# Mutating a nanobody against a DUF4258 protein

The surface this nanobody covers joins an N-terminal strand to neighbouring helices, with hydrophobic side chains set among acidic and polar ones. It belongs to a DUF4258 domain-containing protein from Halobacteroidaceae. All structures and binding effects here are computed, not measured.

Target: MLLSEFMLNGKCFRVEGTTHALERMKEREVDEELVAAIVLSLDHKLLEYNNTGEEVAIIDQEHNLAIIIEVREFKAVVITVINKANIHIKDGTKLEEIA

Starting nanobody: QVQLVESGGGMVQPGGSLRLSCAASGFISRYSVMSWVRRAPGKGPEWVSDIFLRTGSIYYADSVKGRFTISRDNAKNTLYLQMNSLKPEDTALYYCVKISGLTPGGGSSWGQGTQVTVSS

Computed backbone of the complex, before any changes:
Amino acid sequence: MLLSEFMLNGKCFRVEGTTHALERMKEREVDEELVAAIVLSLDHKLLEYNNTGEEVAIIDQEHNLAIIIEVREFKAVVITVINKANIHIKDGTKLEEIA
Amino acid sequence: QVQLVESGGGMVQPGGSLRLSCAASGFISRYSVMSWVRRAPGKGPEWVSDIFLRTGSIYYADSVKGRFTISRDNAKNTLYLQMNSLKPEDTALYYCVKISGLTPGGGSSWGQGTQVTVSS
Repeated sequence: MLLSEFMLNGKCFRVEGTTHALERMKEREVDEELVAAIVLSLDHKLLEYNNTGEEVAIIDQEHNLAIIIEVREFKAVVITVINKANIHIKDGTKLEEIA
Repeated sequence: QVQLVESGGGMVQPGGSLRLSCAASGFISRYSVMSWVRRAPGKGPEWVSDIFLRTGSIYYADSVKGRFTISRDNAKNTLYLQMNSLKPEDTALYYCVKISGLTPGGGSSWGQGTQVTVSS
């Protein structure tokens, strides 16, 4: 499901959620607009992760939130959200801690 | 809910300058992207410029690079677009947009637009 669409340095970029991610947001009362806003705020880092095949954990301590994404074909796909950002992050996942 | 009100449009001759303002009321998250989009007569919307509030990064469409400058006054919660060396093809209704994650059917918060007319 498309959550956001924006221009990033001349490229059209999208934030999408899997069915699983949307269910987790609802269950955990996490605002979809906030999740999309946090993801797009990675700015140029989204281009760096594009098509790398890496999962990225975005850690937002302000909202006690971890957002797990993969970036492919100029889409950041939200895989899931976690309300305790420093728990259960898989080894090998790239970490983007935002202030 | 945020409300966006554009102002500063008008009629100018080619080569002239205008400064557009977008006054925001309500909360704008530091994660937001603020954008200027324009709509010329008979055409669809055209992206002009973005500012990423968290990072401070600024991007411009190729058609306006070097002529337009986006800026922000945090204290006044106001976004600006300084437009120099204006051309007739810059004639359009200019919108301030806060980019939202709610698509399809939902969306970005848009102002009502301010008209810019560049004509001899």

Numbering runs sequentially along each chain, not by an antibody scheme. CDR1, CDR2 and CDR3 are the nanobody's binding loops.

## R to Q at position 54, I to Y at 99, S to T at 100

What happens when CDR2 loses a charge and CDR3 gains bulk? Computed binding goes down sharply. Binder R54 had hydrogen-bonded to target S41 and rested against I98, while binder I99 met target F6 and S100 grazed target E33. The variant has no reliable placement, and the three effects cannot be separated.

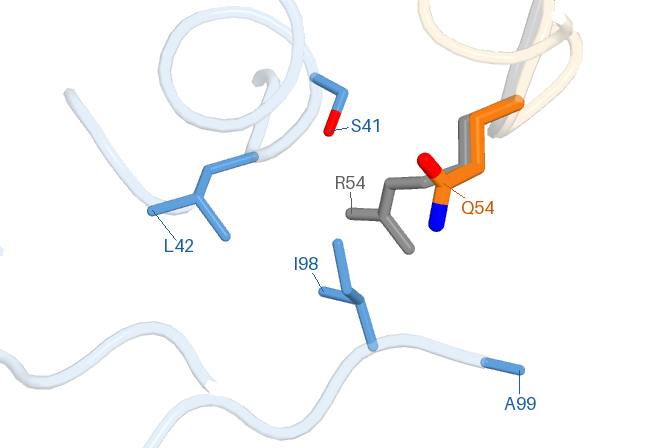
R to Q at position 54 on the earlier pose, with the old side chain gray, the new orange, and target residues including S41 and I98 blue. Each close-up shows one of several predicted models, with close polar atoms joined by dashes; a bond that most other predictions lack is treated as absent in the text.

## R to Y at position 54

Can a ring replace this arginine? The variant underperforms badly in silico, with no convincing bound arrangement. Tyrosine probably cannot reproduce the flexible arginine's bonds to both the side chain and backbone of target S41.

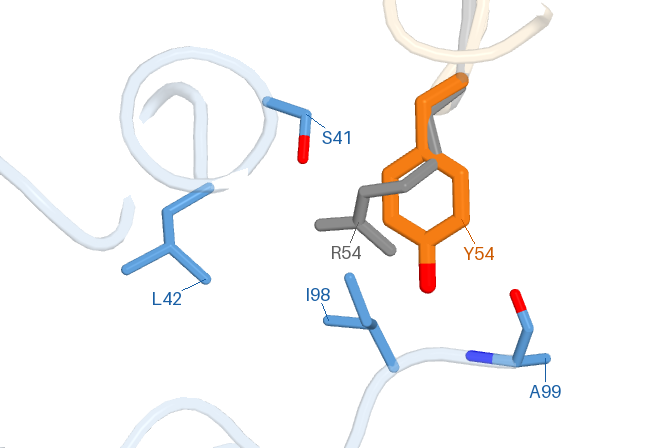
R to Y at position 54 on the earlier pose, near target S41 and I98.

## G to Y at position 101

How does tyrosine fare in place of this CDR3 glycine? Predicted affinity is far lower. Binder G101 had brushed target L3, S4, E33 and A36, and the variant cannot be placed confidently. There may be no room for a ring.

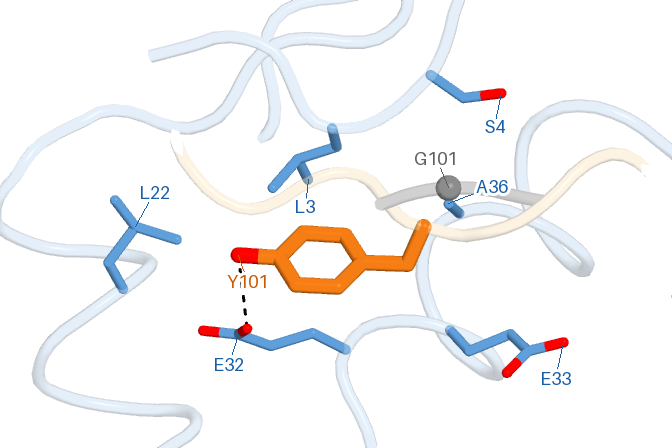
G to Y at position 101, near target L3, S4, E33 and A36.

## G to A at position 106

Does one methyl group further along CDR3 matter? It is predicted to boost binding, and this variant becomes the running best. Neither residue steadily touches the target, but binder S100 gains a backbone hydrogen bond with target A37, while binder R30 loses its bond to target A99. Alanine may act indirectly by restricting the loop's shape.

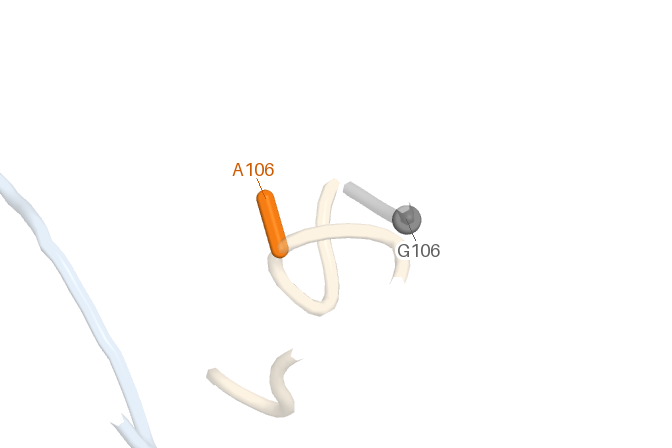
G to A at position 106 on the new pose, with no target residue close enough to draw.

## M to F at position 34, I to G at 99, S to A at 100

What if CDR1 gains a ring while two CDR3 residues shrink? This is expected to be a much weaker binder. Position 34 makes no lasting contact either way, and position 99 lets go of target F6. In a shifted pose, binder A100 meets F6 and bonds to the backbone of target M7 instead of A37. Contacts with target L2, L3 and L8 are lost, which may outweigh the gains.

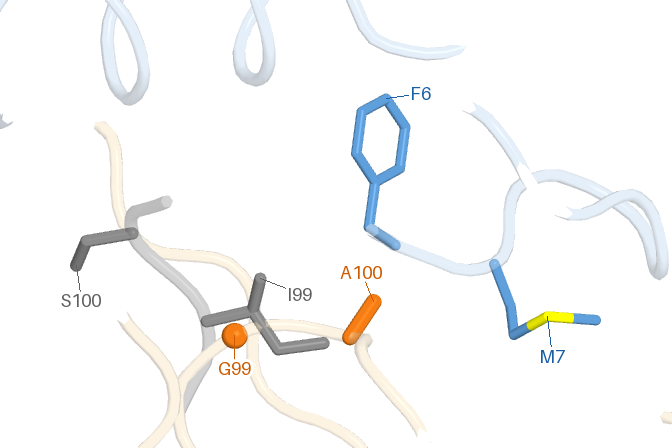
S to A at position 100 and I to G at 99 on the new pose, beside target F6 and M7.

## F to Y at position 52

What does a hydroxyl do on this CDR2 ring? It is predicted to diminish binding greatly. Binder F52 had nestled against target F6, L8 and D43, and no dependable pose remains. Burying a polar group among those partly hydrophobic neighbours may be costly.

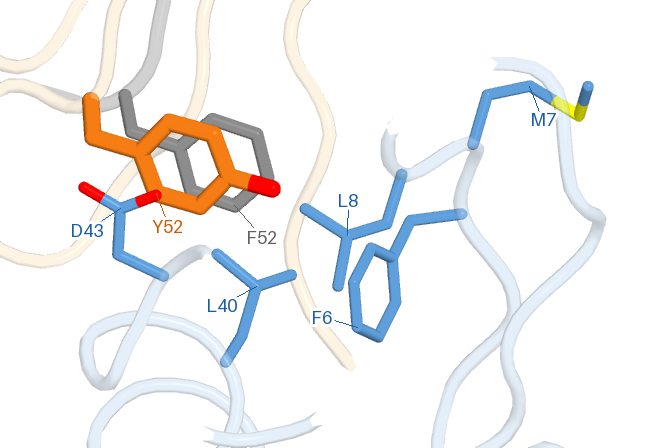
F to Y at position 52, among target F6, L8, L40 and D43.

## I to G at position 99, S to G at 100, T to S at 103

What comes of trimming three CDR3 side chains? The variant outperforms the running best in silico and replaces it. Position 99 loosens its contact with target F6, and the loop gives up packing against target L2 and bonds to L3 and A37. In exchange, binder G100 and G101 pair their backbones with target M7 and E5. Glycine's flexibility plausibly lets the loop lie along the strand, though no mutation earns the credit alone.

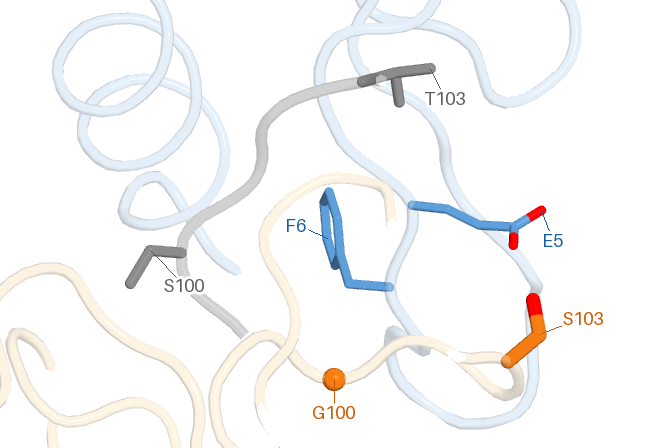
S to G at position 100 and T to S at 103 on the new pose, beside target E5 and F6.

## D to G at position 50, F to T at 52, S to T at 57

How does CDR2 respond to a glycine and two threonines? Computed binding drops steeply. Position 50 loses its faint contact with target M7 and L8. Both threonines hydrogen-bond to target D43, but binder Y59 stops doing so. Losing the F52 ring's packing against target F6, L8 and L40 is a likely cost.

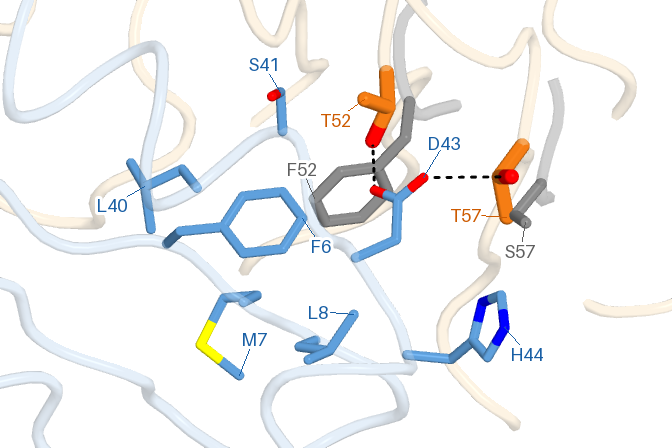
F to T at position 52 and S to T at 57, near target F6, L8, L40 and D43.

## Y to H at position 31, D to Y at 50, A to E at 106

And one mutation in each loop? Predicted affinity is much lower, with no trustworthy pose. Binder Y31 had lain against target L34, A37, I38, S41, H63 and I98 and bonded to D60, whereas binder D50 and A106 only skimmed the strand. Histidine may fill that broad site poorly, but either other mutation could contribute.

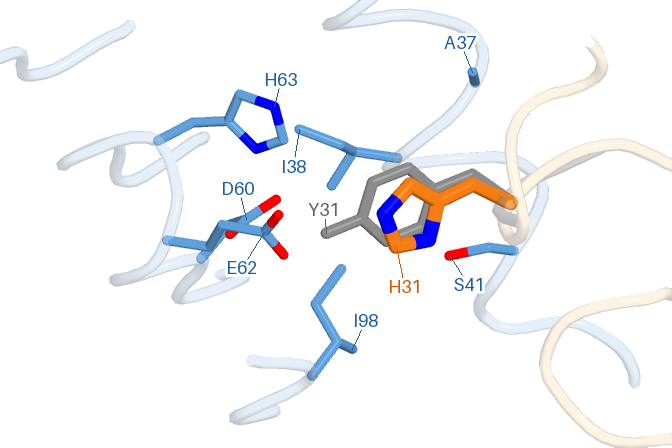
Y to H at position 31 on the earlier pose, near target A37, I38, D60 and H63.

## R to K at position 30, V to P at 33, G to S at 101

What do lysine and proline in CDR1 bring alongside serine in CDR3? Computed binding goes up, and all three are carried forward. Binder K30 keeps the salt bridge to target E62, P33 reaches target F6 as well as L40, and the S101 backbone bonds to target S4 instead of E5.

As the pose shifts, binder S35 and D50 also close around F6, and Y31 bonds to target E62, while some packing against target M7, L8 and L40 goes. Enclosing the F6 ring may explain the group's advantage.

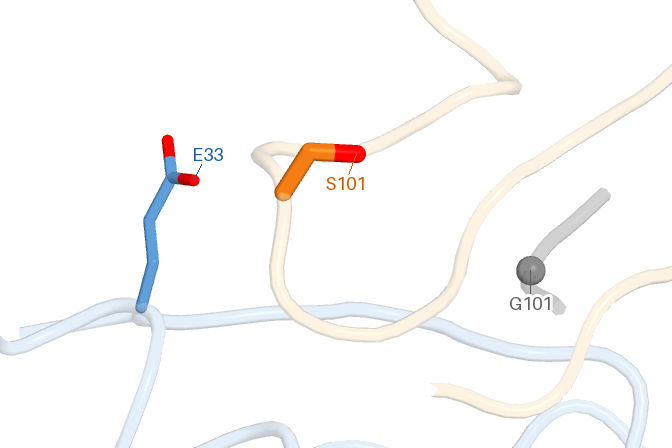
G to S at position 101 on the new pose, with target E33.

## S to V at position 101

Can valine stand in for that serine? The variant heavily underperforms the running best in silico. The backbone bond to target S4 fades to a glancing contact, perhaps because the branched side chain pushes the loop out of alignment.

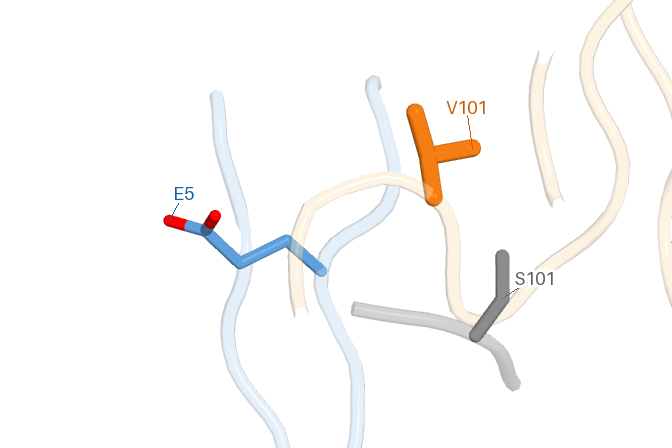
S to V at position 101 on the new pose, with target E5.

## P to V at position 33, G to S at 100, S to G at 101

What if three starting residues return? A far weaker binder is expected. The pose moves, and both backbone bonds to target S4 disappear. Binder S100 now touches target F6, but binder positions 33, 35 and 50 release it, apparently a poor trade.

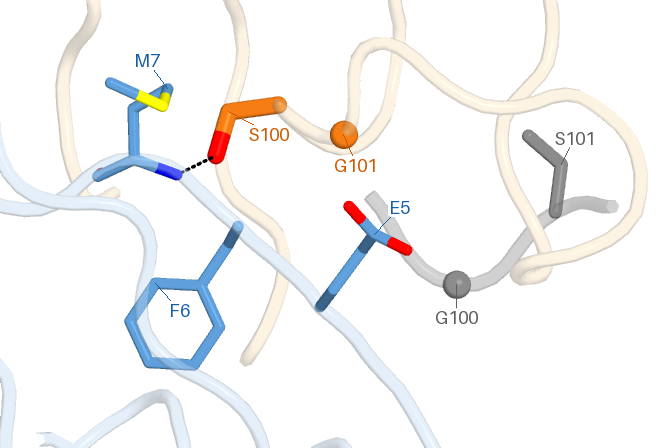
G to S at position 100 and S to G at 101 on the new pose, near target E5, F6 and M7.

## G to S at position 100

What does this serine do alone? Predicted affinity falls a long way. The backbone of binder G100 had bonded to target S4, and the variant has no credible placement. Earlier designs accommodated serine, so the preference for glycine probably depends on the loop's present arrangement.

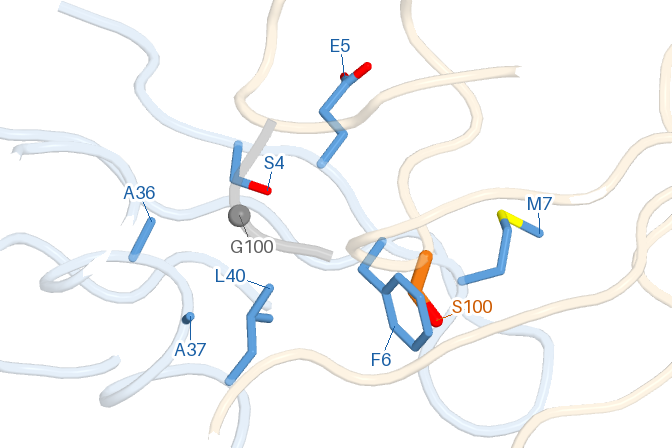
G to S at position 100 on the earlier pose, near target S4, F6 and A37.

## P to F at position 33, F to R at 52, S to R at 103

Do a ring and two arginines suit this partly acidic surface? They are predicted to diminish binding severely, leaving the pose uncertain. Binder P33 had contacted target F6 and L40, F52 had met target L8 and D43, and S103 had no steady partner. Bulk and charge may disrupt the hydrophobic patch.

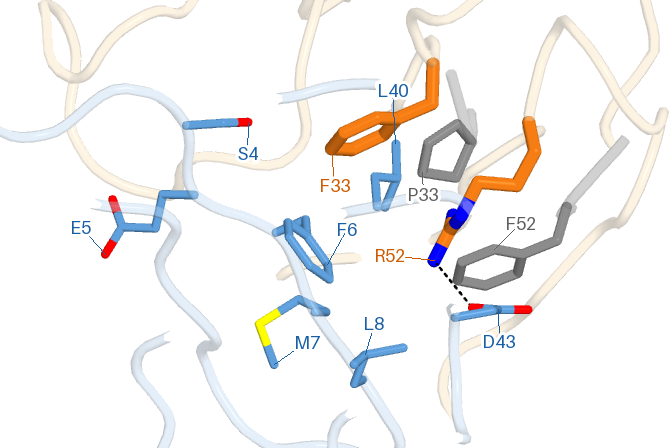
F to R at position 52 and P to F at 33, near target F6, L8, L40 and D43.

## K to R at position 30, P to V at 33, G to S at 100

How does this set of reversions compare? It underperforms by a wide margin in silico. Binder R30 keeps the salt bridge and adds a bond to target A99, while position 100 trades target S4 for F6 and M7. Binder positions 33, 35 and 50 again lose F6, suggesting that new hydrogen bonds do not replace that packing.

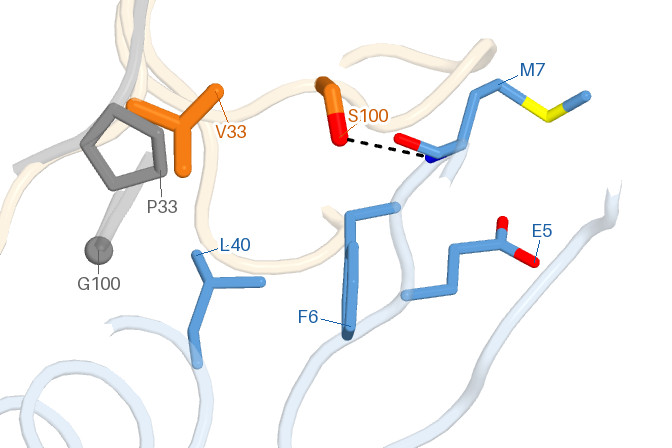
G to S at position 100 and P to V at 33 on the new pose, near target F6, M7 and L40.

## V to Y at position 97

What about a larger residue at the base of CDR3? Computed binding goes far down. Binder V97 had only grazed target F6, whereas Y97 presses against E5 and F6 and bonds to the E5 backbone. Binder D50 loses its bond to target N9, but the contacts do not explain so large a drop.

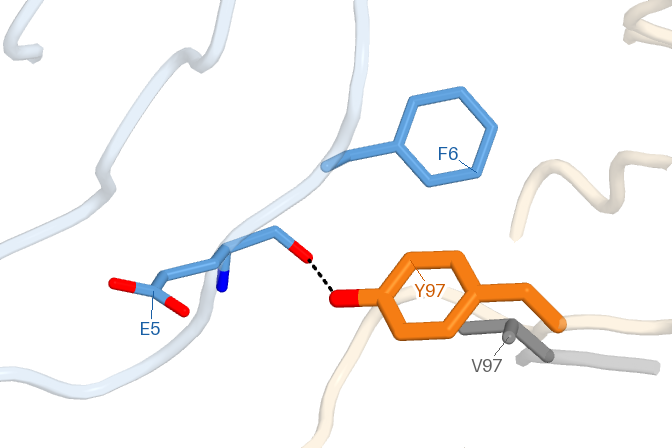
V to Y at position 97, beside target E5 and F6.

## The resulting design and what the target favors

The best design combines R to K at position 30, V to P at 33, I to G at 99, S to G at 100, G to S at 101, T to S at 103 and G to A at 106. Its interface is confidently modelled, and its predicted affinity is far higher than the start's.

Final nanobody: QVQLVESGGGMVQPGGSLRLSCAASGFISKYSPMSWVRRAPGKGPEWVSDIFLRTGSIYYADSVKGRFTISRDNAKNTLYLQMNSLKPEDTALYYCVKGGSLSPGAGSSWGQGTQVTVSS

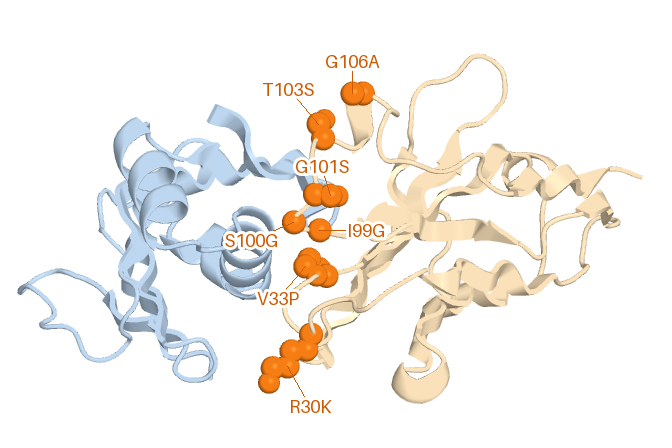
The final complex, with the target pale blue, the binder pale orange and mutated side chains as orange spheres.

The predictions favor a positive charge at binder position 30 facing target E62, tyrosine at 31 against the helix and target D60, and arginine at 54 for target S41. They keep hydroxyl-bearing residues at 55, 57 and 59 around target D43, phenylalanine at 52 against target L8, and framework W47 against target M7. Binder P33, S35 and D50 together enclose target F6.

In CDR3, where K98 pairs with target E33, they favor small residues that bring the backbone to the target strand, especially glycine at 100 and serine at 101, with alanine at 106. They disfavor bulk at 97 or 101, tyrosine at 52 or 54, and combinations that uncover target F6.